The surface covered by this antibody Fv spanned a set of β-strands with their connecting loops, part of a helix and a stretch near the N-terminus. It belonged to immunity protein 35 of a polymorphic toxin system from Streptosporangiaceae, of which the sequence shown may be one domain. Every structure and outcome here reflects a computed view of the interface, not a laboratory measurement.

Target sequence: MPATPMRAPDESAARHQRLVRLGLEVSRHRPARLIRRPNGQWALTVGTETVYCAGAEGVYAYVTHHGLILSPANDEGILHAATHLAGGFTR

Starting design: VH: QVQLVQSGAEVKKPGSSVKVSCKASGGIFNIYLISWVRQAPGQGLEYLGWIIPVLDAAKYNEKFKGRVTITADKSTSTAYMELSSLRSEDTAVYYCARRDVWYYSDSTRMAYWGQGTMVTVSS VL: DVVMTQSPLSLPVTLGQPASISCRSSQSLLGSNGKNDLYWFQQRPGQSPRRLIYKASNRSSGVPDRFSGSGSGTDFTLKISRVEAEDVGVYYCMQRITHPKTFGQGTKLEIK

Predicted complex (target, then binder):
Amino acid sequence: MPATPMRAPDESAARHQRLVRLGLEVSRHRPARLIRRPNGQWALTVGTETVYCAGAEGVYAYVTHHGLILSPANDEGILHAATHLAGGFTR
Amino acid sequence: QVQLVQSGAEVKKPGSSVKVSCKASGGIFNIYLISWVRQAPGQGLEYLGWIIPVLDAAKYNEKFKGRVTITADKSTSTAYMELSSLRSEDTAVYYCARRDVWYYSDSTRMAYWGQGTMVTVSS
Amino acid sequence: DVVMTQSPLSLPVTLGQPASISCRSSQSLLGSNGKNDLYWFQQRPGQSPRRLIYKASNRSSGVPDRFSGSGSGTDFTLKISRVEAEDVGVYYCMQRITHPKTFGQGTKLEIK
């Protein structure tokens, strides 16, 4: 029985959802704010850091505004990125 | 302006390998998806694969199973496509093309293509 | 792989007349976001391809409004309302719904 080919996911929604999940995890430890930039891009602000979800074609990561890759944007990566953001930004 | 500049034409023998470079300039590094496409003389376009350099993530057309390798050097903003075990049927112009992966997919930026690299495989 | 079938493969047109190019896919190109993952490219003689249309009906920046795309599901059309000499070249449709991306065979537009 042939399977129906999987439709391409909405990449914009995929990035947004992943960033919401990171924000929820960080918020357990310190203030995090999800904002929408004028160009339509979502950003998560935590202290002095601004974090984006970048990627395409099902491959996503959390990336700082300076280009540092924090982690893959998956379940394990959320915990890693949140630990960095919660513990690394005393200012 | 963002430009994609590819390495020069190559003449190769069957069984050898070729590595084509694609240097991005004039843009913000790290956030491109670089695709590779080829066009045999008088033929249409054929997709080879892609890389997202900031993520070091690549995906290939299974037609080329094991013969194509796509890499990137983030320090030089350069992507590479290597095709091994060359055959005369691999004679083609090889193009790189890019898109931005930071913005919403539905408001895509204009795709930019390199100038093409002719690879000739002859015995 | 998704097969993309273009017709006609050769399209001679008189200057100033309309042109229409068909593209049919072996599977629906309608994505989960309600948009069709169908793209049109133009390759002028001796040049690299350039994108004309994305998501079936959206013109890329710098593309003249005489170009339009339409269609949904498996049947798509690129139209040129008034062909100009600069429109000579080969036109390709491409799908992105399923890996790997695949192109139609191309349609060569010529001025007769």
């Amino acid at each position: 029985m042939p399977a129906t080919p999987m439709r391409a996911p909405d990449e914009s929604a995929a990035r947004h959802q992943r960033l919401v999940r990171l924000g929820l995890e960080v918020s357990r430890h310190r203030p995090a704010r999800l904002i929408r930039r004028p160009n339509g891009q979502w950003a998560l602000t935590v202290g002095t850091e601004t974090v984006y979800c970048a990627g395409a074609e099902g491959v996503y990561a959390y990336v700082t505004h300076h280009g540092l890759i924090l982690s893959p944007a998956n379940d394990e990566g959320i915990l890693h990125a949140a630990t960095h953001l919660a513990g690394g930004f005393t200012r | 302006q963002v430009q994609l500049v590819q390495s020069g034409a190559e003449v190769k023998k069957p069984g050898s390998s070729v590595k084509v470079s694609c240097k991005a300039s004039g843009g913000i590094f790290n956030i491109y998806l670089i695709s590779w496409v080829r066009q045999a003389p008088g033929q249409g376009l054929e997709y080879l694969g892609w890389i997202i350099p900031v993520l070091d993530a690549a995906k290939y057309n299974e037609k080329f199973k094991g013969r194509v390798t796509i890499t990137a050097d983030k320090s030089t903003s350069t992507a590479y496509m290597e095709l091994s075990s060359l055959r005369s049927e691999d004679t083609a112009v090889y193009y790189c093309a890019r898109r931005d992966v930071w913005y919403y997919s539905d408001s895509t930026r204009m795709a930019y293509w390199g100038q093409g690299t002719m690879v000739t495989v002859s015995s | 792989d998704v097969v993309m079938t273009q017709s006609p493969l050769s399209l001679p047109v008189t200057l100033g007349q309309p042109a229409s190019i068909s593209c049919r896919s072996s599977q629906s190109l309608l994505g989960s976001n309600g948009k069709n993952d169908l793209y049109w490219f133009q390759q002028r003689p001796g040049q690299s391809p350039r994108r004309l249309i994305y998501k079936a009906s959206n013109r890329s920046s710098g593309v003249p409004d005489r170009f339009s795309g339409s269609g949904s599901g498996t049947d798509f059309t690129l139209k040129i309302s008034r062909v100009e000499a600069e429109d000579v070249g080969v036109y390709y449709c491409m799908q992105r719904i399923t890996h790997p991306k695949t192109f139609g065979q191309g349609t060569k537009l010529e001025i007769k």

Binder residues are marked HC (heavy chain) or LC (light chain), and unmarked residues belong to the target. Numbering runs sequentially along each chain rather than following an antibody scheme. Each trial was compared with the baseline, the best design up to that point.

Trial 1, HC V54A in CDR-H2, gave a large predicted gain in binding and became the baseline. The starting design could not be placed reliably on the target, whereas this variant could, although HC Ala54 only grazed Ile69. So faint a contact hardly explained the gain. Perhaps the branched valine had crowded the interface or distorted its own loop.

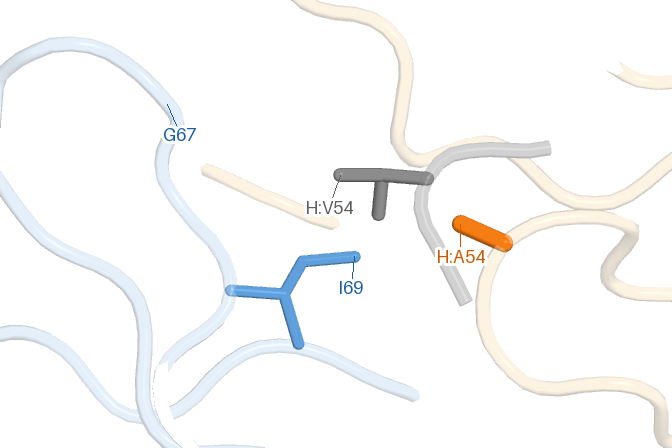
HC V54A near Gly67 and Ile69, with the old side chain in gray, the new one in orange and target residues in blue. In every panel, a dashed line is a polar contact in that particular model; the text goes by what most predictions agree on, which may be fewer bonds.

Trial 2, HC W50R in CDR-H2, was predicted to weaken binding greatly. The tryptophan had rested against Glu57, and with arginine the complex had no dependable arrangement. A positive charge might seem a natural partner for glutamate, but the broad indole ring probably supplied a shape that a flexible, charged chain could not.

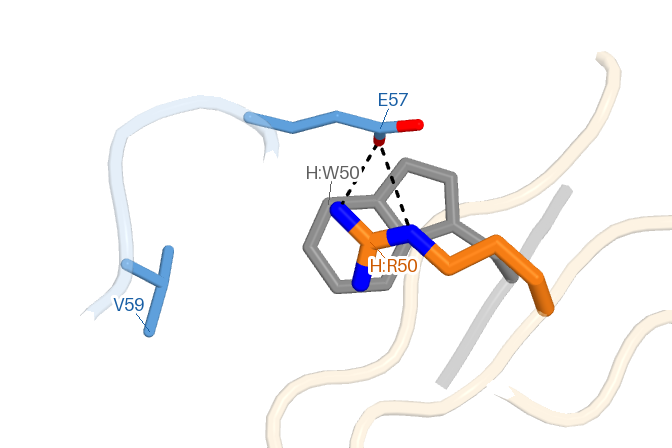
HC W50R beside Glu57 and Val59 of the target.

In trial 3, LC S32Y in CDR-L1 left predicted binding about the same and was not kept. Serine had brushed Asp10, and tyrosine only skimmed Arg7 and Pro9. The position appeared to lie at the rim, where a ring fitted without adding useful packing.

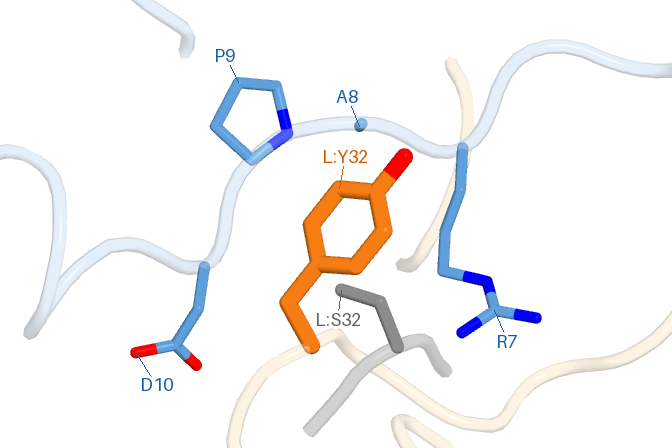
LC S32Y with the target's Arg7, Ala8, Pro9 and Asp10.

The CDR-H1 swap HC F29Y brought a predicted gain in trial 4 and was carried forward. Phenylalanine had packed against His66 and Gly67, while tyrosine, with its extra hydroxyl, held no consistent contact with the target. LC Thr98 also lost its packing on Met6. The contacts did not explain this result.

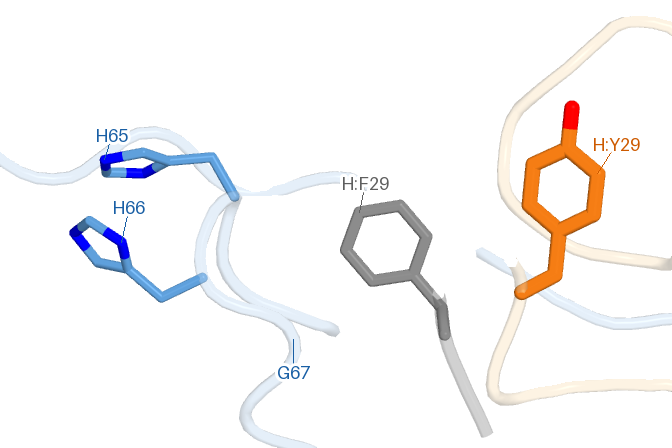
HC F29Y by the target loop residues His65, His66 and Gly67.

Trial 5 introduced HC W102F in CDR-H3, which was predicted to strengthen binding and joined the baseline. Tryptophan had packed on Val63. Phenylalanine lay against both Val63 and Tyr52, and its backbone formed a hydrogen bond to Arg15. Elsewhere, HC Tyr29 now bonded to the backbone of His65 and packed on His66, and the backbone of HC Tyr104 bonded to Gln41. The smaller ring may have let both loops settle against the target.

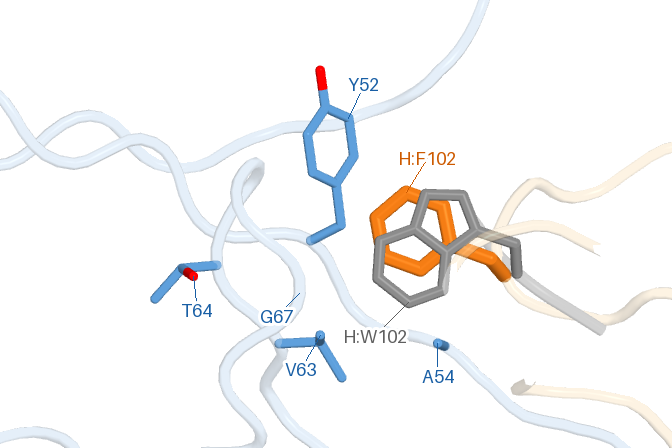
HC W102F among the target's Tyr52, Ala54, Val63, Thr64 and Gly67.

Trial 6 reversed the earlier CDR-H1 swap with HC Y29F, at a predicted loss. Phenylalanine still met His66 and Gly67 but gave up the packing and hydrogen bond at His65, and the salt bridge from LC Lys101 to Glu57 disappeared. The tyrosine, whose hydroxyl plausibly anchored the ring to the target's loop, stayed.

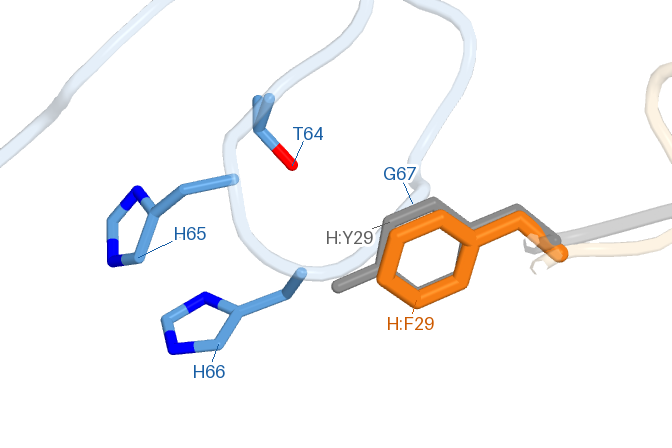
HC Y29F alongside Thr64, His65, His66 and Gly67 of the target.

LC I97L in CDR-L3 made no appreciable difference to predicted binding in trial 7, so isoleucine remained. Leucine lost the packing on Arg7 but preserved the hydrogen bond to Ala8. That bond joined two backbones, which may be why either side chain served.

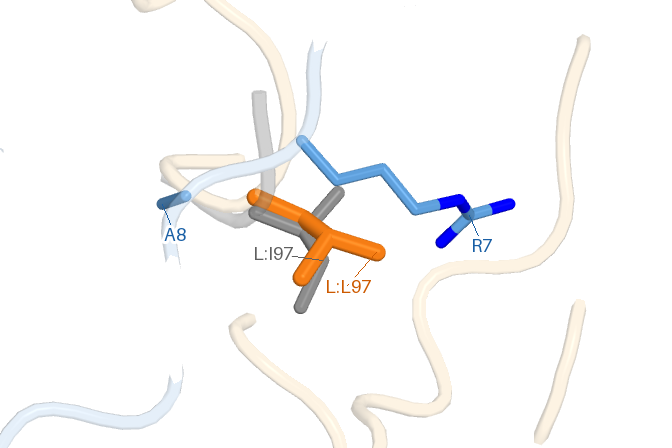
LC I97L next to the target's Arg7 and Ala8.

Trial 8, HC Y103D in CDR-H3, produced a predicted loss. Tyrosine had lain against Gln41 and Tyr52. Aspartate kept the Gln41 contact and added a hydrogen bond to the backbone of Trp42, but no longer reached Tyr52. Packing shifted elsewhere too, with HC Phe102 trading Val63 for Ala54 and HC Leu55 leaving Tyr60. The new bond apparently did not make up for the ring.

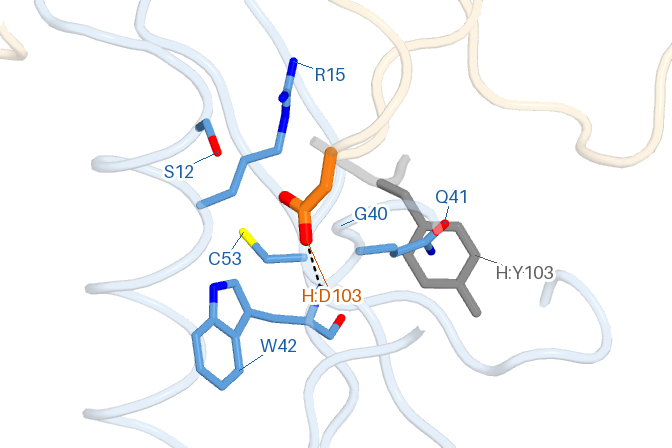
HC Y103D, with the old binder laid onto the new pose, near the target's Arg15, Gln41 and Trp42.

In trial 9, HC Y103N was predicted to weaken binding. Asparagine made only glancing contact with Arg15, Asn39 and Gln41. Its neighbor HC Tyr104 lost its packing on Glu11 and Ser12, and touched Gln41 without the former hydrogen bond. Since asparagine is neutral, charge alone seemed unlikely to explain the losses at this position.

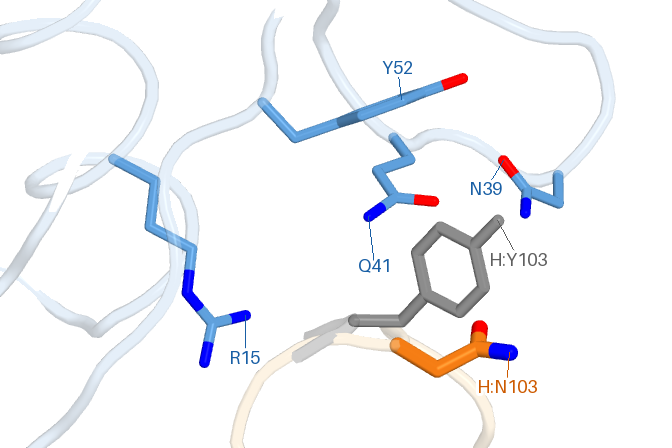
HC Y103N with Arg15, Asn39, Gln41 and Tyr52 of the target.

HC Y103Q followed in trial 10, with a large predicted loss. Glutamine bonded to Arg15 through its backbone but replaced none of the tyrosine's packing, while HC Phe102 and HC Tyr104 lost their backbone bonds to Arg15 and Gln41, respectively. All three polar replacements had given up Tyr52, suggesting that the ring helped hold CDR-H3 in place. Why glutamine fared worst was less clear.

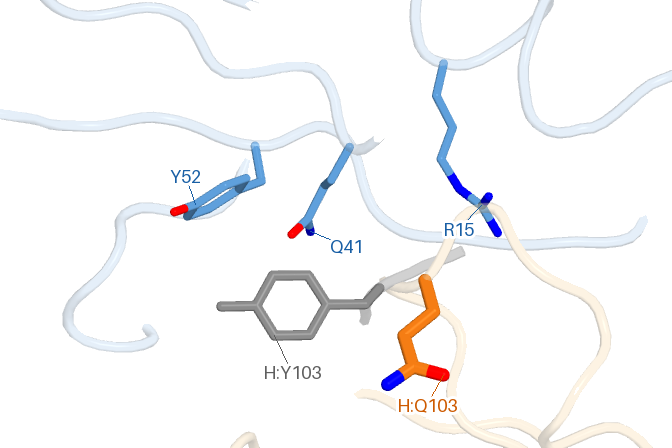
HC Y103Q near the target's Arg15, Gln41 and Tyr52.

Trial 11 shortened a CDR-H1 side chain with HC I31V, and the result was a predicted loss. Isoleucine had spanned Val63 and Ile69, whereas valine touched Ala54 and Ile69. The extra carbon probably filled this hydrophobic patch better, and isoleucine was retained.

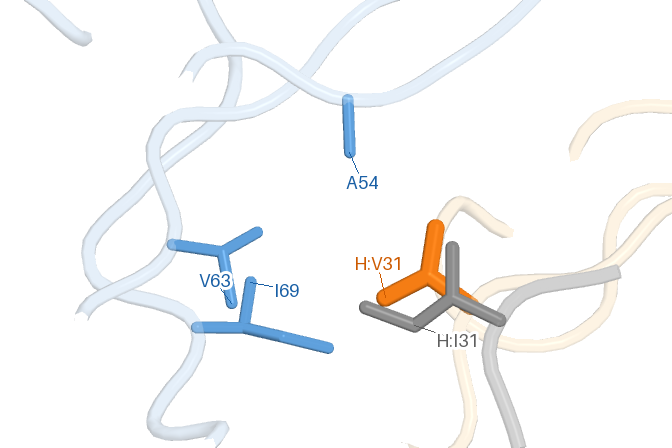
HC I31V against Ala54, Val63 and Ile69 of the target.

In trial 12, the CDR-H3 swap HC F102K was predicted to weaken binding sharply. Lysine packed on Ala54 instead of Tyr52 and Val63, and its backbone bonded to Gln41 instead of Arg15. HC Tyr29 also lost its bond to His65 and its packing on His66 and Gly67. A charged group was probably costly to bury on so nonpolar a surface.

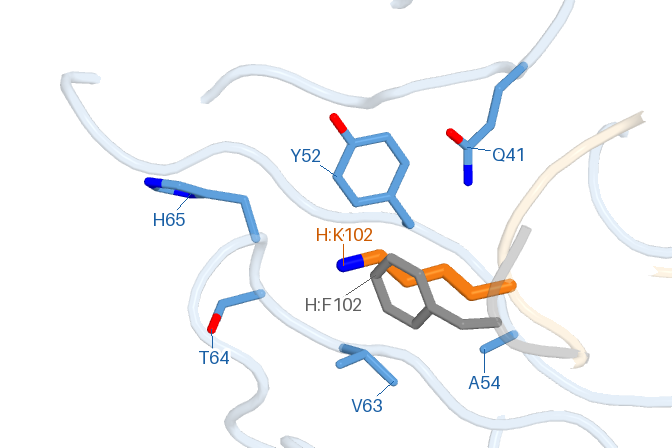
HC F102K with target residues including Gln41, Tyr52, Ala54 and Val63.

Trial 13 enlarged the CDR-H1 ring through HC Y29W and incurred a large predicted loss. Tryptophan found no lasting contact where tyrosine had engaged His65 through Gly67. The disturbance reached CDR-H3, where HC Phe102 lost its bond to Arg15 and HC Tyr103 left Tyr52. The indole may have been too bulky, and it lacked tyrosine's hydroxyl.

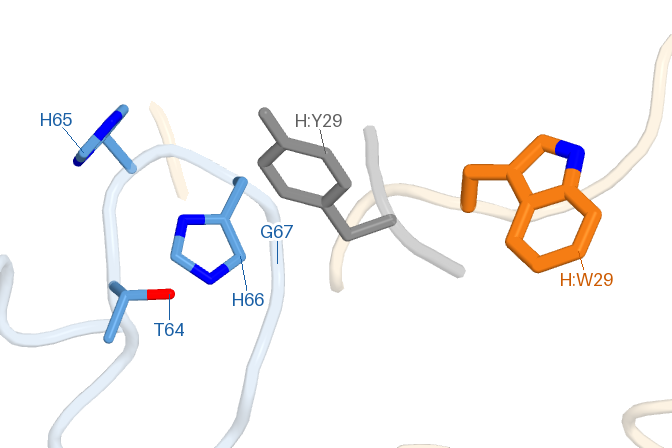
HC Y29W beside the target's Thr64, His65, His66 and Gly67.

With HC F102V in CDR-H3, trial 14 gave a predicted loss. Valine packed on Ala54 and Val63 but missed Tyr52, and its backbone bond moved from Arg15 to Gln41. Glu57 gained a hydrogen bond from HC Trp50 and a salt bridge from HC Lys59, while HC Ile52 and HC Val101 came away from Ala56. The added polar contacts seemingly failed to offset the lost packing.

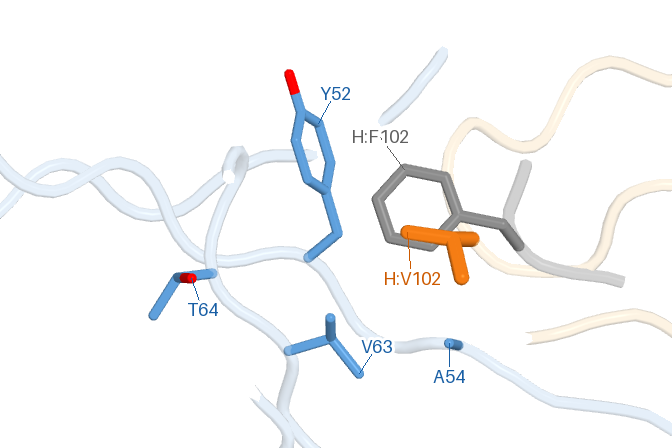
HC F102V near Tyr52, Ala54, Val63 and Thr64 of the target.

The CDR-H2 swap HC W50K led to a large predicted loss in trial 15. With lysine in place of the tryptophan that had rested on Glu57, the binder could no longer be placed reliably. Arginine had behaved the same way, which suggested that a complementary charge was no substitute for the ring.

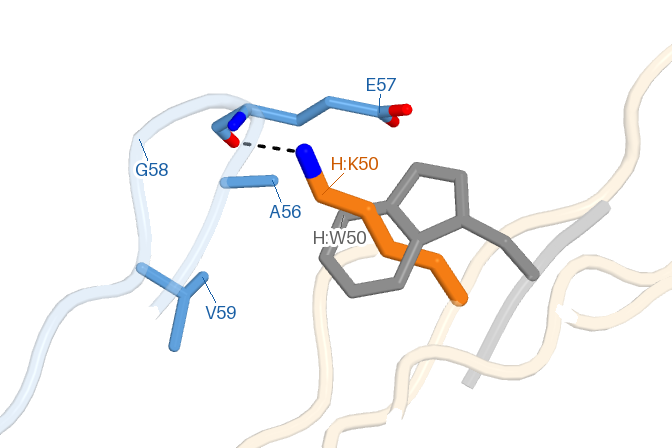
HC W50K by the target's Ala56, Glu57, Gly58 and Val59.

Trial 16, HC F102L in CDR-H3, was predicted to weaken binding. Leucine kept Tyr52 and Val63 and added Ala54, yet its backbone bond switched from Arg15 to Gln41, and HC Tyr29 lost its packing on His66 and Gly67. Hydrophobicity alone thus seemed insufficient. Of the side chains tried here, a single flat ring appeared to position the loop best.

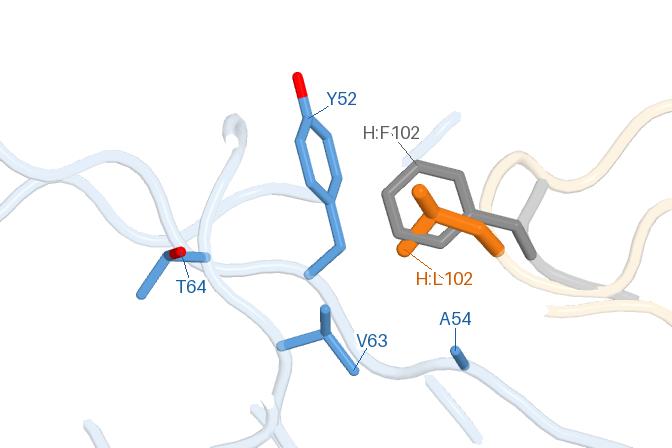
HC F102L with Tyr52, Ala54, Val63 and Thr64 of the target.

The best design overall was that of trial 5, carrying HC V54A, HC F29Y and HC W102F. It showed a large predicted gain over the start and had a confidently modelled interface.

Final design: VH: QVQLVQSGAEVKKPGSSVKVSCKASGGIYNIYLISWVRQAPGQGLEYLGWIIPALDAAKYNEKFKGRVTITADKSTSTAYMELSSLRSEDTAVYYCARRDVFYYSDSTRMAYWGQGTMVTVSS VL: DVVMTQSPLSLPVTLGQPASISCRSSQSLLGSNGKNDLYWFQQRPGQSPRRLIYKASNRSSGVPDRFSGSGSGTDFTLKISRVEAEDVGVYYCMQRITHPKTFGQGTKLEIK

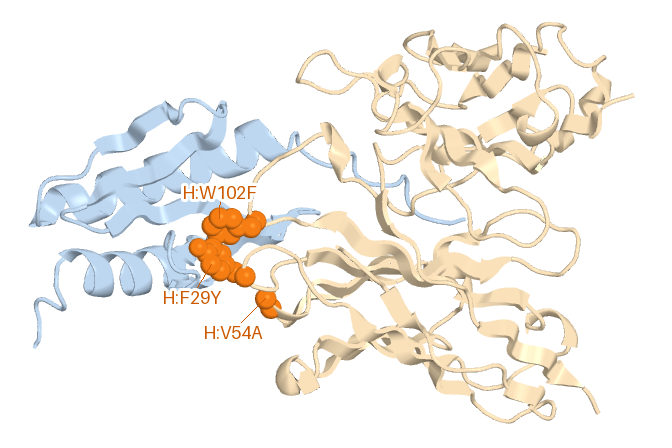
The whole final complex, with the target in pale blue, the binder in pale orange and the side chains that differ from the start as orange spheres.

Against this target, the predictions favored aromatic and hydrophobic side chains of closely matched size. HC Phe102 and HC Tyr103 shared Tyr52, HC Ile31 covered Val63 and Ile69, HC Trp50 lay on Glu57, and HC Tyr29 offered a hydroxyl to the backbone of His65. A small alanine suited HC position 54. Around this core, HC Arg99, HC Arg109, LC Arg96 and LC Lys101 formed salt bridges with Glu11 or Glu57, though no swap tested them, while LC positions 32 and 97 tolerated the changes tried. The predictions disfavored positive charges at HC positions 50 and 102, polar side chains without a ring at HC position 103, tryptophan at HC positions 29 and 102, and aliphatic substitutes for HC Phe102.